# Nanobody variants against a TfoX N-terminal domain-containing protein

The surface that the nanobody covered was a largely hydrophobic patch of strands and loops, rich in methionine and phenylalanine and bordered by lysine and arginine. It belonged to the target, a TfoX N-terminal domain-containing protein from the Terrabacteria group. Nothing was measured in a lab, so both the structures and the effects of the edits were computed predictions.

Target sequence: MTMVKANQHSKDFFLSLVPDDPRVATRPMFGNLAAFVNGNMFFCLLGDSVAVRLSESERETLLEEDGAAQFEPISGRPMREYVTIPDEWRDELPRMEEWIHRSLTWAAMMPEKKPKPRKRAKNV

Starting nanobody (VHH, 116 residues): QLQLVESGGGLVQAGGSMRLSCAASGSISGYVMGWHRQAPGKQRELVAAIYGGDTTYDDSVKGRFTISRDNTKNTVYLQMNSLKVEDTAVYYCARSDDIFYNTAYWGQGTQVTVSS

Folding the sequences together gives this model.
Amino acid sequence: MTMVKANQHSKDFFLSLVPDDPRVATRPMFGNLAAFVNGNMFFCLLGDSVAVRLSESERETLLEEDGAAQFEPISGRPMREYVTIPDEWRDELPRMEEWIHRSLTWAAMMPEKKPKPRKRAKNV
Amino acid sequence: QLQLVESGGGLVQAGGSMRLSCAASGSISGYVMGWHRQAPGKQRELVAAIYGGDTTYDDSVKGRFTISRDNTKNTVYLQMNSLKVEDTAVYYCARSDDIFYNTAYWGQGTQVTVSS
């Protein structure tokens, strides 16, 4: 069983779309890329496709667009908070950028993921 | 409810080796399995993950650590060689349905302490 992997062109494209925000970091995973805001993933690359994390209402809105789909990187295991952005929007970058910024806004409202002091591990 | 139990941690001298084990109470076949670590005052970070025939490693452990699994025993392993003081951390086993570890089942952790 082999994971779908992004080529360098797709990685360069993804990185060009990552918002220029000091709270945002990117991370490689199994030959793909993901972007995080305060430790919460919001935007990711799988092969040639990109997906964004959204509120329930915004997912419903985006899914009405032709080419948008439930993000499902492993068959049978959908990532329910994520929607694949239509591939044809590569010719309409402002539309892609709008939804990436909606995703960043939504994810930035989530609790920040910070390391906790290891007090409980010390007691073990 | 899935349980993950890590073992094999302890005290080891720098340059030494150690093997961690993670016993799962359910199937790990077809899932992303991984090892994360958390050093004092730091975020929990991915160390290594395995899915099918694919593995990924944090740059700080490449060439020194090896993740493997035995699906028939529902067990995941982390072989750690050439250990450094900076490898000192609590190591956690995780199972996830996705390749980005947005959702994971976590073990309680096992302490690894590397002394100089």
């Amino acid at each position: 069983m082999t994971m779908v992997k992004a080529n360098q062109h797709s990685k360069d494209f993804f990185l060009s779309l990552v918002p220029d925000d000091p709270r945002v970091a990117t991370r490689p995973m199994f030959g793909n890329l993901a972007a995080f805001v305060n430790g919460n993933m919001f935007f990711c690359l799988l092969g040639d496709s990109v997906a964004v994390r959204l509120s329930e209402s915004e997912r419903e809105t985006l899914l009405e667009e032709d080419g948008a789909a439930q993000f499902e990187p492993i068959s049978g295991r959908p990532m329910r908070e994520y929607v694949t952005i239509p591939d044809e929007w590569r010719d309409e970058l402002p539309r892609m950028e709008e939804w990436i910024h909606r995703s960043l806004t939504w994810a930035a409202m989530m609790p920040e993921k910070k390391p906790k002091p290891r007090k409980r591990a010390k007691n073990v | 409810q899935l349980q993950l139990v890590e073992s094999g941690g302890g005290l080891v001298q720098a340059g030494g080796s150690m093997r961690l084990s993670c016993a799962a109470s359910g199937s790990i076949s077809g899932y992303v399995m991984g090892w994360h670590r958390q050093a004092p005052g730091k975020q929990r970070e991915l160390v290594a993950a395995i899915y099918g025939g694919d593995t990924t490693y944090d740059d700080s452990v490449k060439g020194r650590f090896t993740i493997s699994r035995d699906n028939t025993k529902n067990t995941v392993y982390l072989q750690m060689n050439s250990l450094k003081v900076e490898d000192t951390a609590v190591y956690y086993c995780a199972r996830s349905d996705d390749i980005f570890y947005n959702t994971a089942y976590w073990g309680q952790g096992t302490q690894v302490t590397v002394s100089s």

Residues were numbered sequentially along each chain, without an antibody numbering scheme. In the starting design, the binder's CDR1 lay against target Arg77 and Phe30, while CDR2 covered Phe30 and the target's N terminus. CDR3 set Phe100 among target Met29, Ala34, Met41, Cys44 and Phe71. Each variant was made from the best design so far, called the incumbent, and compared with it.

## Thr56→Met

Variant Thr56→Met, modelled against the target, showed essentially no change in predicted affinity. Thr56 in CDR2 had rested on target Phe30, and the longer methionine reached Met29 as well. Elsewhere, binder Leu46, Ile99 and Asn102 lost touch with target Met29, Ile74 and Met41, respectively, which may have offset the added contact. Threonine was kept.

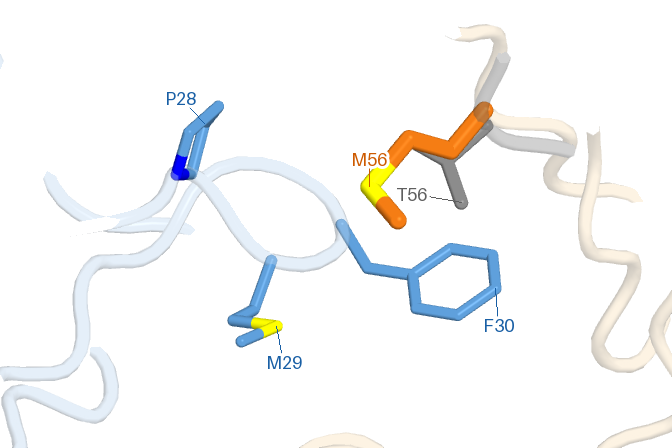
Thr56→Met, with the old side chain in gray, the new one in orange, and target Pro28, Met29 and Phe30 in blue. These views use one predicted model apiece and draw its polar contacts as dashes; the text goes by what most predictions agree on, which may be fewer bonds.

## Asp54→Tyr

The predicted effect of Asp54→Tyr on binding was detrimental. Asp54 in CDR2 had formed a salt bridge with target Lys5, hydrogen-bonded to the backbone of Met3 and leaned on Phe30. The variant could not be placed reliably on the target, so its contacts were unknown. A bulky, neutral ring probably could not replace the carboxylate's polar interactions, and the edit was dropped.

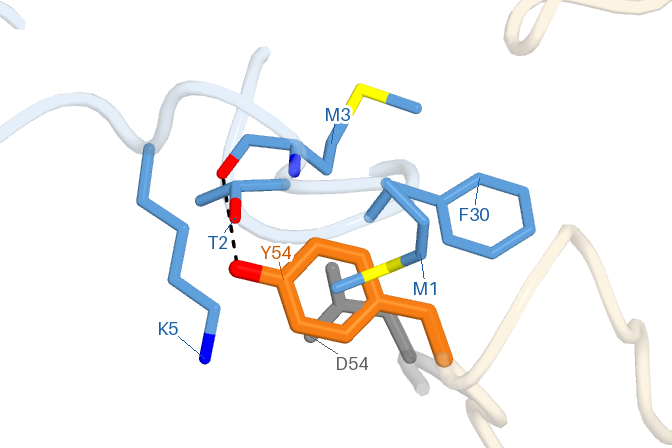
Asp54→Tyr beside target Met3, Lys5 and Phe30.

## Asp54→Ile

The Asp54→Ile variant's grip on the target was predicted to be looser than the incumbent's. No trustworthy arrangement of the complex emerged. Isoleucine is much closer to aspartate in size, but its side chain can neither pair with target Lys5 nor hydrogen-bond to the Met3 backbone. This suggested that the lost polar chemistry mattered even without a large ring. Asp54 stayed.

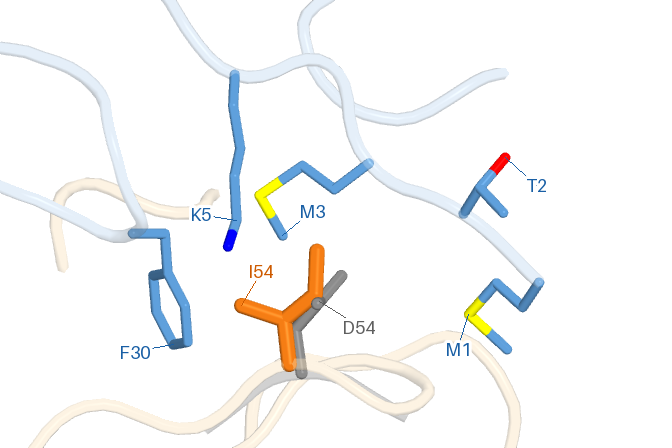
Asp54→Ile with the target's Met1, Thr2, Met3, Lys5 and Phe30.

## Tyr51→Phe

When Tyr51→Phe was applied, binding was expected to persist about unchanged. Either ring at this CDR2 position lay against target Met1, Met3, Phe30 and Ile74. These neighbours are all nonpolar, and the tyrosine hydroxyl appeared to add little among them. The incumbent retained Tyr51.

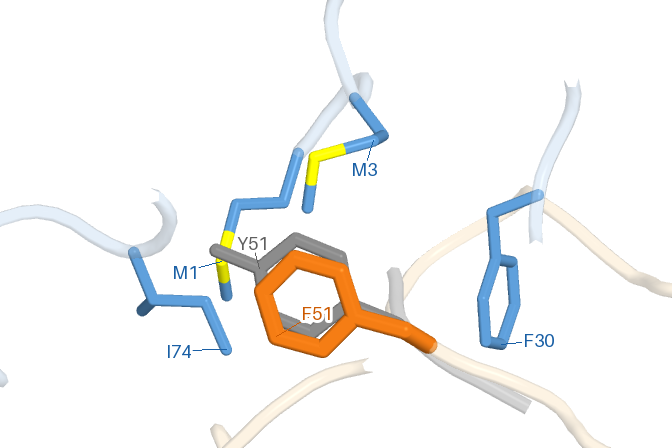
Tyr51→Phe among target Met1, Met3, Phe30 and Ile74.

## Val32→Pro

The binder was modified through Val32→Pro, and its predicted affinity rose. Val32 in CDR1 had touched target Phe30, whereas proline met Ile74. Binder Gln38 in the framework also gained contact with target Pro115, and binder Asp54 came away from Phe30. Proline restricts the backbone and may have held CDR1 in a shape better suited to this hydrophobic surface. The variant became the incumbent.

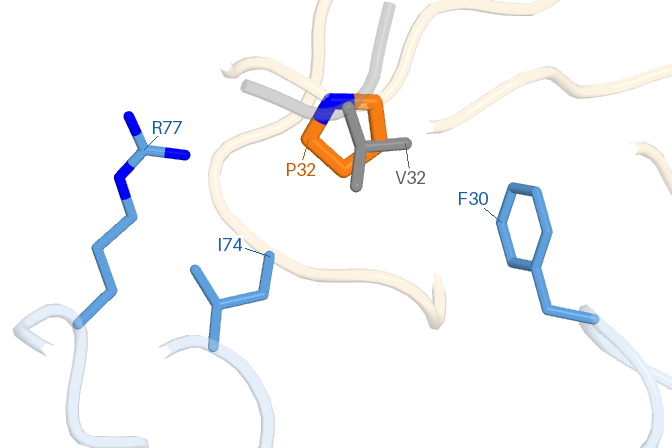
Val32→Pro near target Phe30, Ile74 and Arg77.

## Tyr31→Phe

Variant Tyr31→Phe, assessed against the target, gave about the same computed affinity. Both side chains at this CDR1 position rested on target Arg77. An aromatic ring can lie along an arginine with or without a hydroxyl, which probably explained the tolerance. The edit was not carried forward.

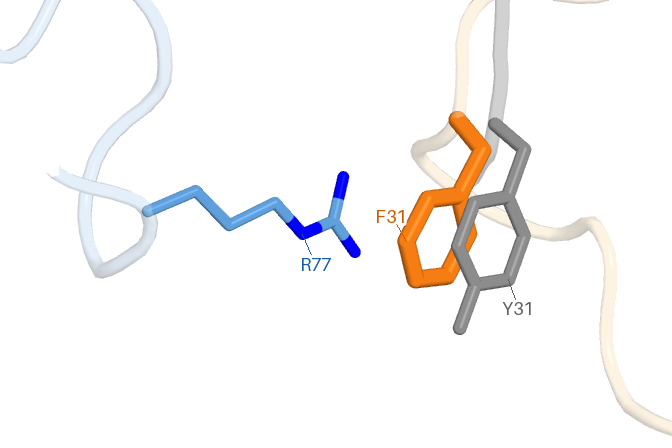
Tyr31→Phe next to target Arg77.

## Asp54→Trp

The computed effect of Asp54→Trp on binding was strongly detrimental. In the incumbent, Asp54 still bonded to target Lys5 and the Met3 backbone, while the tryptophan variant had no dependable position on the target. Like tyrosine and isoleucine, tryptophan removed the negative charge, and its bulk may have added crowding. Aspartate was again retained.

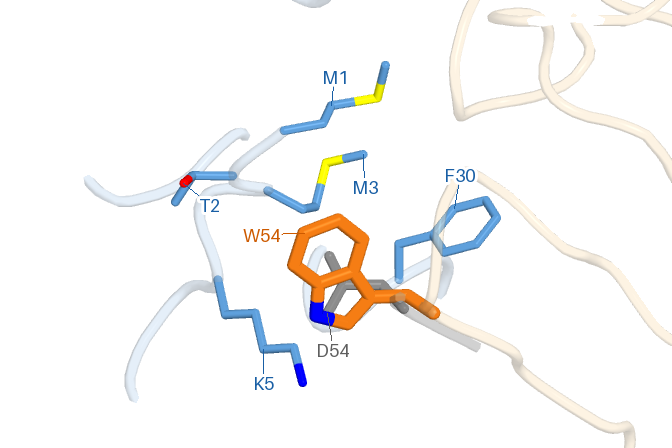
Asp54→Trp alongside target Met3, Lys5 and Phe30.

## Asn102→Glu

The Asn102→Glu variant's modelled grip on the target was tighter than before. In the incumbent, Asn102 of CDR3 had lain against target Met41 and Met79, with a backbone hydrogen bond to Lys113. Glutamate kept the methionine contacts and hydrogen-bonded to target Tyr82 instead. Binder Thr56 also gained a hydrogen bond to the target's Phe30 backbone, while binder Phe100 lost contact with Met79.

A carboxylate is a good partner for a tyrosine hydroxyl, and its charge plausibly suited the basic residues nearby. Glu102 joined Pro32 in the incumbent.

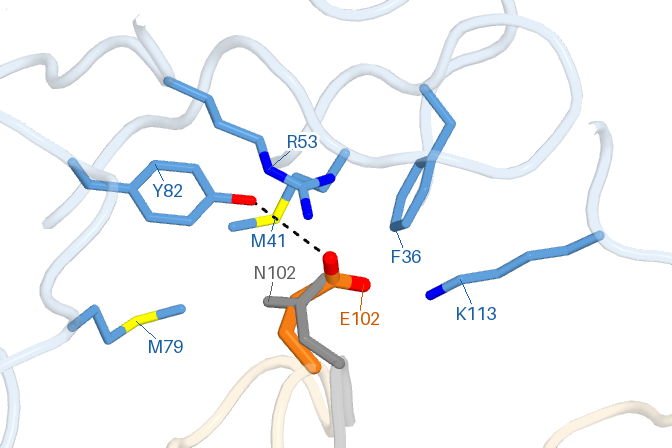
Asn102→Glu with target Met41, Arg53, Met79, Tyr82 and Lys113.

## Thr56→Tyr/Ile99→Pro/Glu102→Asp

When Thr56→Tyr/Ile99→Pro/Glu102→Asp was applied, binding was predicted to strengthen. Tyr56 gave up threonine's packing and hydrogen bond at target Phe30 and spread over Pro28 and Met29. In CDR3, Pro99 kept isoleucine's contacts with target Met3 and Ile74 but exchanged Phe30 for Pro73. Asp102 preserved glutamate's interactions and added packing against target Tyr82, a salt bridge with Arg53 and a backbone hydrogen bond to Lys113.

Broader hydrophobic cover, a stiffer loop and a new charge pair could each have helped, and this variant alone could not separate them. All three edits were carried forward.

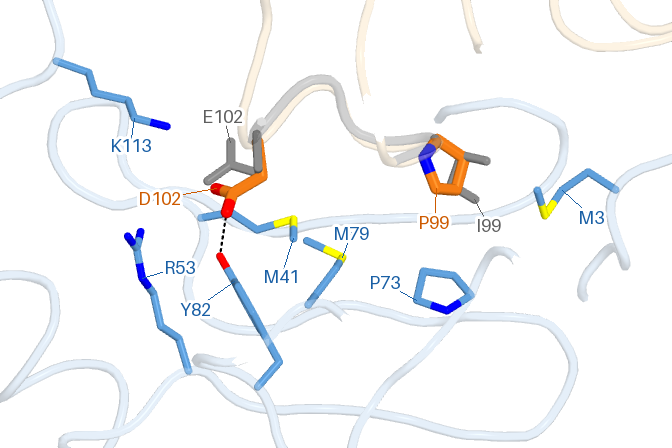
Glu102→Asp and Ile99→Pro with target Met3, Arg53, Pro73, Tyr82 and Lys113.

## Pro99→Ile

The reversion Pro99→Ile was made to the binder, and its predicted affinity fell. Isoleucine still met target Met3 and Ile74 but traded Pro73 for Phe30, and binder Gln38 parted from target Pro115. As a single edit, this showed that proline contributed in this background, perhaps by fixing the turn of CDR3 or by fitting against Pro73. Pro99 remained.

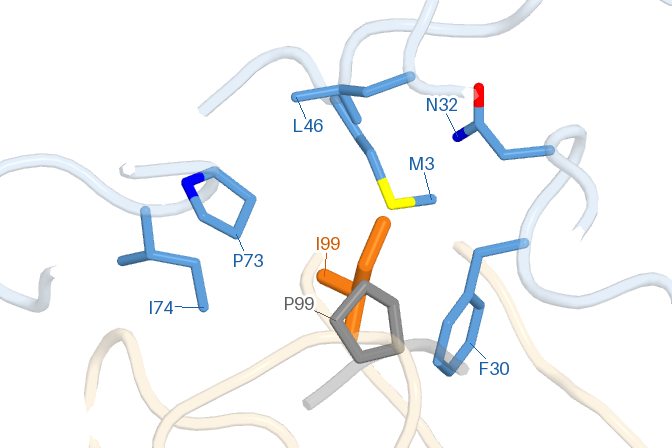
Pro99→Ile among target Met3, Phe30, Pro73 and Ile74.

## Tyr51→Phe/Asp98→Ile/Phe100→Met

Variant Tyr51→Phe/Asp98→Ile/Phe100→Met, modelled against the target, showed a large loss in predicted affinity. In the incumbent, Tyr51 had touched target Met3, Phe30 and Ile74, and Asp98 in CDR3 had touched Met79. Phe100 had nestled among the target's Asn32, Ala34, Met41, Cys44, Leu46 and Phe71, with a backbone hydrogen bond to Arg27.

The variant's placement was too uncertain to reveal new contacts. Tyr51→Phe had been tolerated earlier, so the CDR3 edits were the likelier causes, although this comparison could not divide the blame. None of the three was kept.

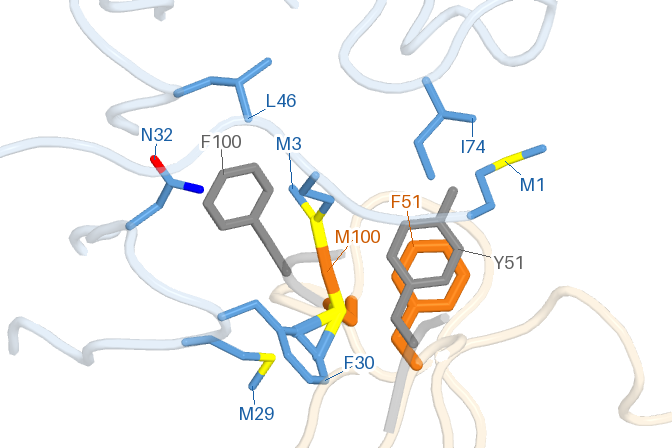
Phe100→Met and Tyr51→Phe with target Met3, Met29, Phe30, Asn32, Leu46 and Ile74.

## Asp102→Glu

The predicted effect of Asp102→Glu on binding was roughly neutral. Glutamate maintained the salt bridge with target Arg53 and the packing against Met41 and Met79, but lost aspartate's interactions with Tyr82 and Lys113. An acidic group therefore seemed to matter more than side-chain length or those particular hydrogen bonds. It also looked unlikely that Glu102→Asp had driven the earlier three-edit gain. The incumbent kept Asp102.

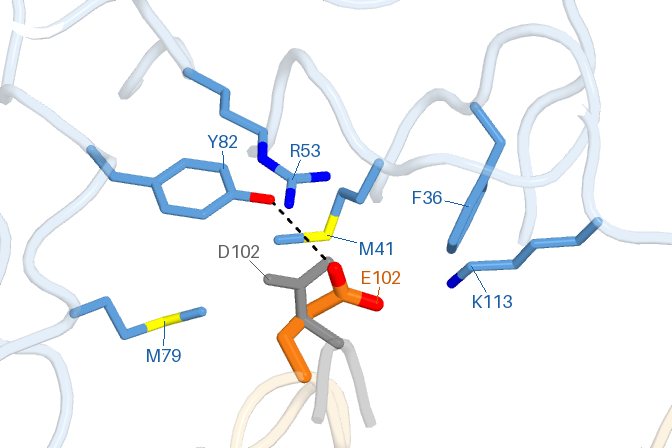
Asp102→Glu beside target Met41, Arg53, Met79, Tyr82 and Lys113.

## Phe100→Met

The Phe100→Met variant's grip on the target was computed to be far looser than before. The phenyl ring had occupied the hollow lined by target Ala34, Met41, Cys44, Leu46 and Phe71, and with methionine no convincing complex was obtained. Methionine is also hydrophobic, but its slender, flexible chain probably could not fill the space as a flat ring did.

This edit alone could have accounted for the loss with Tyr51→Phe/Asp98→Ile/Phe100→Met, leaving the effect of Asp98→Ile unresolved. Phe100 was retained.

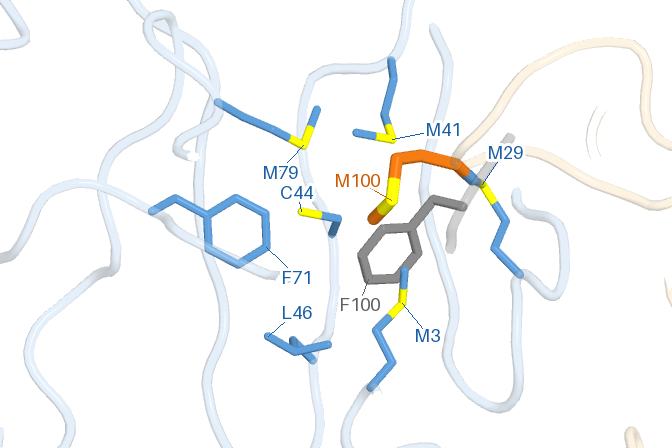
Phe100→Met among target Met29, Met41, Cys44, Leu46 and Phe71.

## Ile50→Phe/Thr55→Ser/Tyr101→His

When Ile50→Phe/Thr55→Ser/Tyr101→His was applied, binding was expected to weaken greatly. Ile50 and Thr55 in CDR2 had only grazed target Phe30, while Tyr101 in CDR3 had rested on Met29. The variant could not be positioned with confidence, and these modest contacts did not explain so large a loss. A larger residue at position 50 might have distorted CDR2, or the more polar histidine might have suited Met29 poorly, but no edit was tested alone. The incumbent stood.

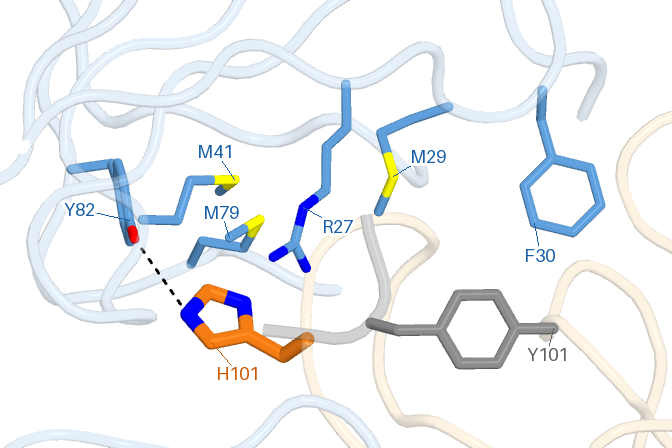
Tyr101→His near target Arg27, Met29 and Phe30.

## Tyr101→Phe

The binder was altered through Tyr101→Phe, and its computed affinity rose. Tyrosine had pressed against target Met29, whereas phenylalanine only brushed it, so the contacts did not account for the gain. Removing the hydroxyl may have spared a polar group an unfavorable setting while preserving the ring. Phe101 entered the incumbent.

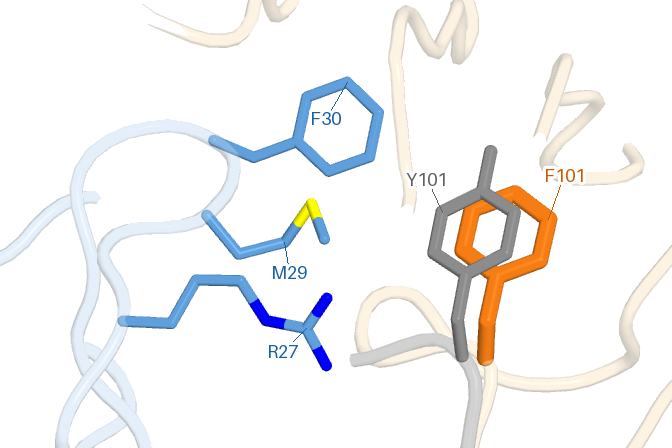
Tyr101→Phe with target Arg27, Met29 and Phe30.

## Tyr56→Trp/Asp98→Leu/Asp102→Leu

Variant Tyr56→Trp/Asp98→Leu/Asp102→Leu, assessed against the target, gave a steep drop in predicted affinity. In the incumbent, Tyr56 had covered target Pro28, Met29 and Phe30, Asp98 had touched Met79, and Asp102 had bonded to Arg53, Tyr82 and Lys113. No reliable geometry was available for the variant.

Leucine at position 102 could not form the salt bridge, and removing two acids probably made CDR3 a poorer match for the target's basic residues. Tryptophan's bulk might also have interfered, so the loss could not be assigned to one edit. All three were discarded.

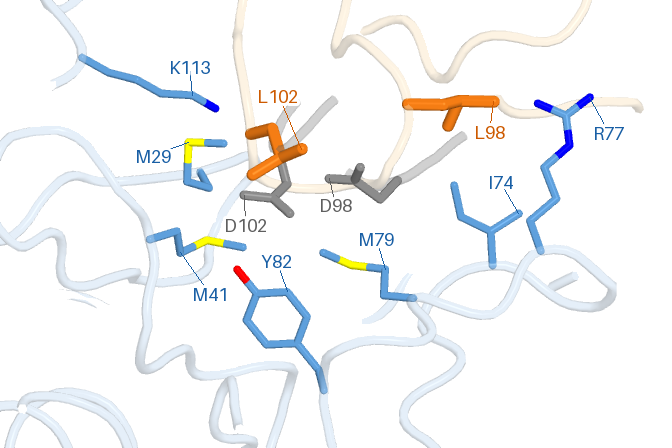
Asp102→Leu and Asp98→Leu with target Met41, Arg77, Met79, Tyr82 and Lys113.

## Val32→Pro/Thr56→Tyr/Ile99→Pro/Tyr101→Phe/Asn102→Asp

The best design of the series differed from the start by these five edits. Its predicted binding was far better than the starting design's, and its interface was modelled with confidence.

Final sequence: QLQLVESGGGLVQAGGSMRLSCAASGSISGYPMGWHRQAPGKQRELVAAIYGGDTYYDDSVKGRFTISRDNTKNTVYLQMNSLKVEDTAVYYCARSDDPFFDTAYWGQGTQVTVSS

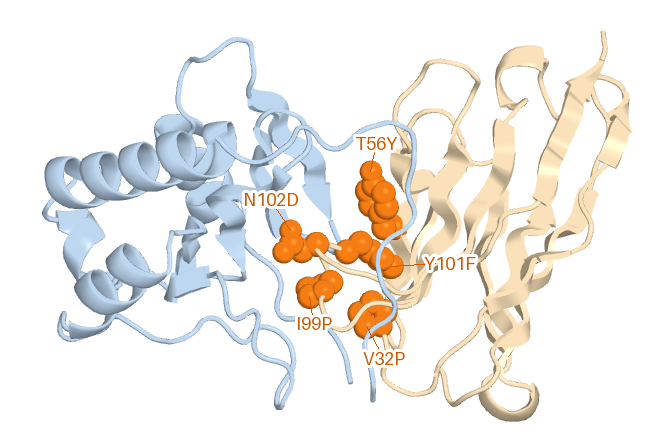
The whole final complex, with the target in pale blue, the binder in pale orange and the side chains that differ from the start as orange spheres.

## What the predictions favored

The predictions favored a binder with an aromatic anchor in the hydrophobic patch and acids facing its basic border. Binder Phe100 supplied the anchor, against target Met29, Ala34, Met41, Cys44 and Phe71. Binder Asp54 paired with target Lys5 and the Met3 backbone, while either aspartate or glutamate at binder position 102 served near target Arg53 and Tyr82.

Proline was preferred to valine at binder position 32 and to isoleucine at 99, both beside target Ile74. Phenylalanine was preferred to tyrosine at binder position 101, whereas 31 and 51 accepted either ring. Binder Tyr56 covered target Pro28 to Phe30, although its own contribution was never isolated.

The clearest things to avoid were replacing the binder's Asp54 with an uncharged hydrophobic or aromatic residue and trading its Phe100 ring for methionine. Hydrophobic replacements for Asp98 or Asp102 also warranted caution, though they were disfavored only in combination with other edits.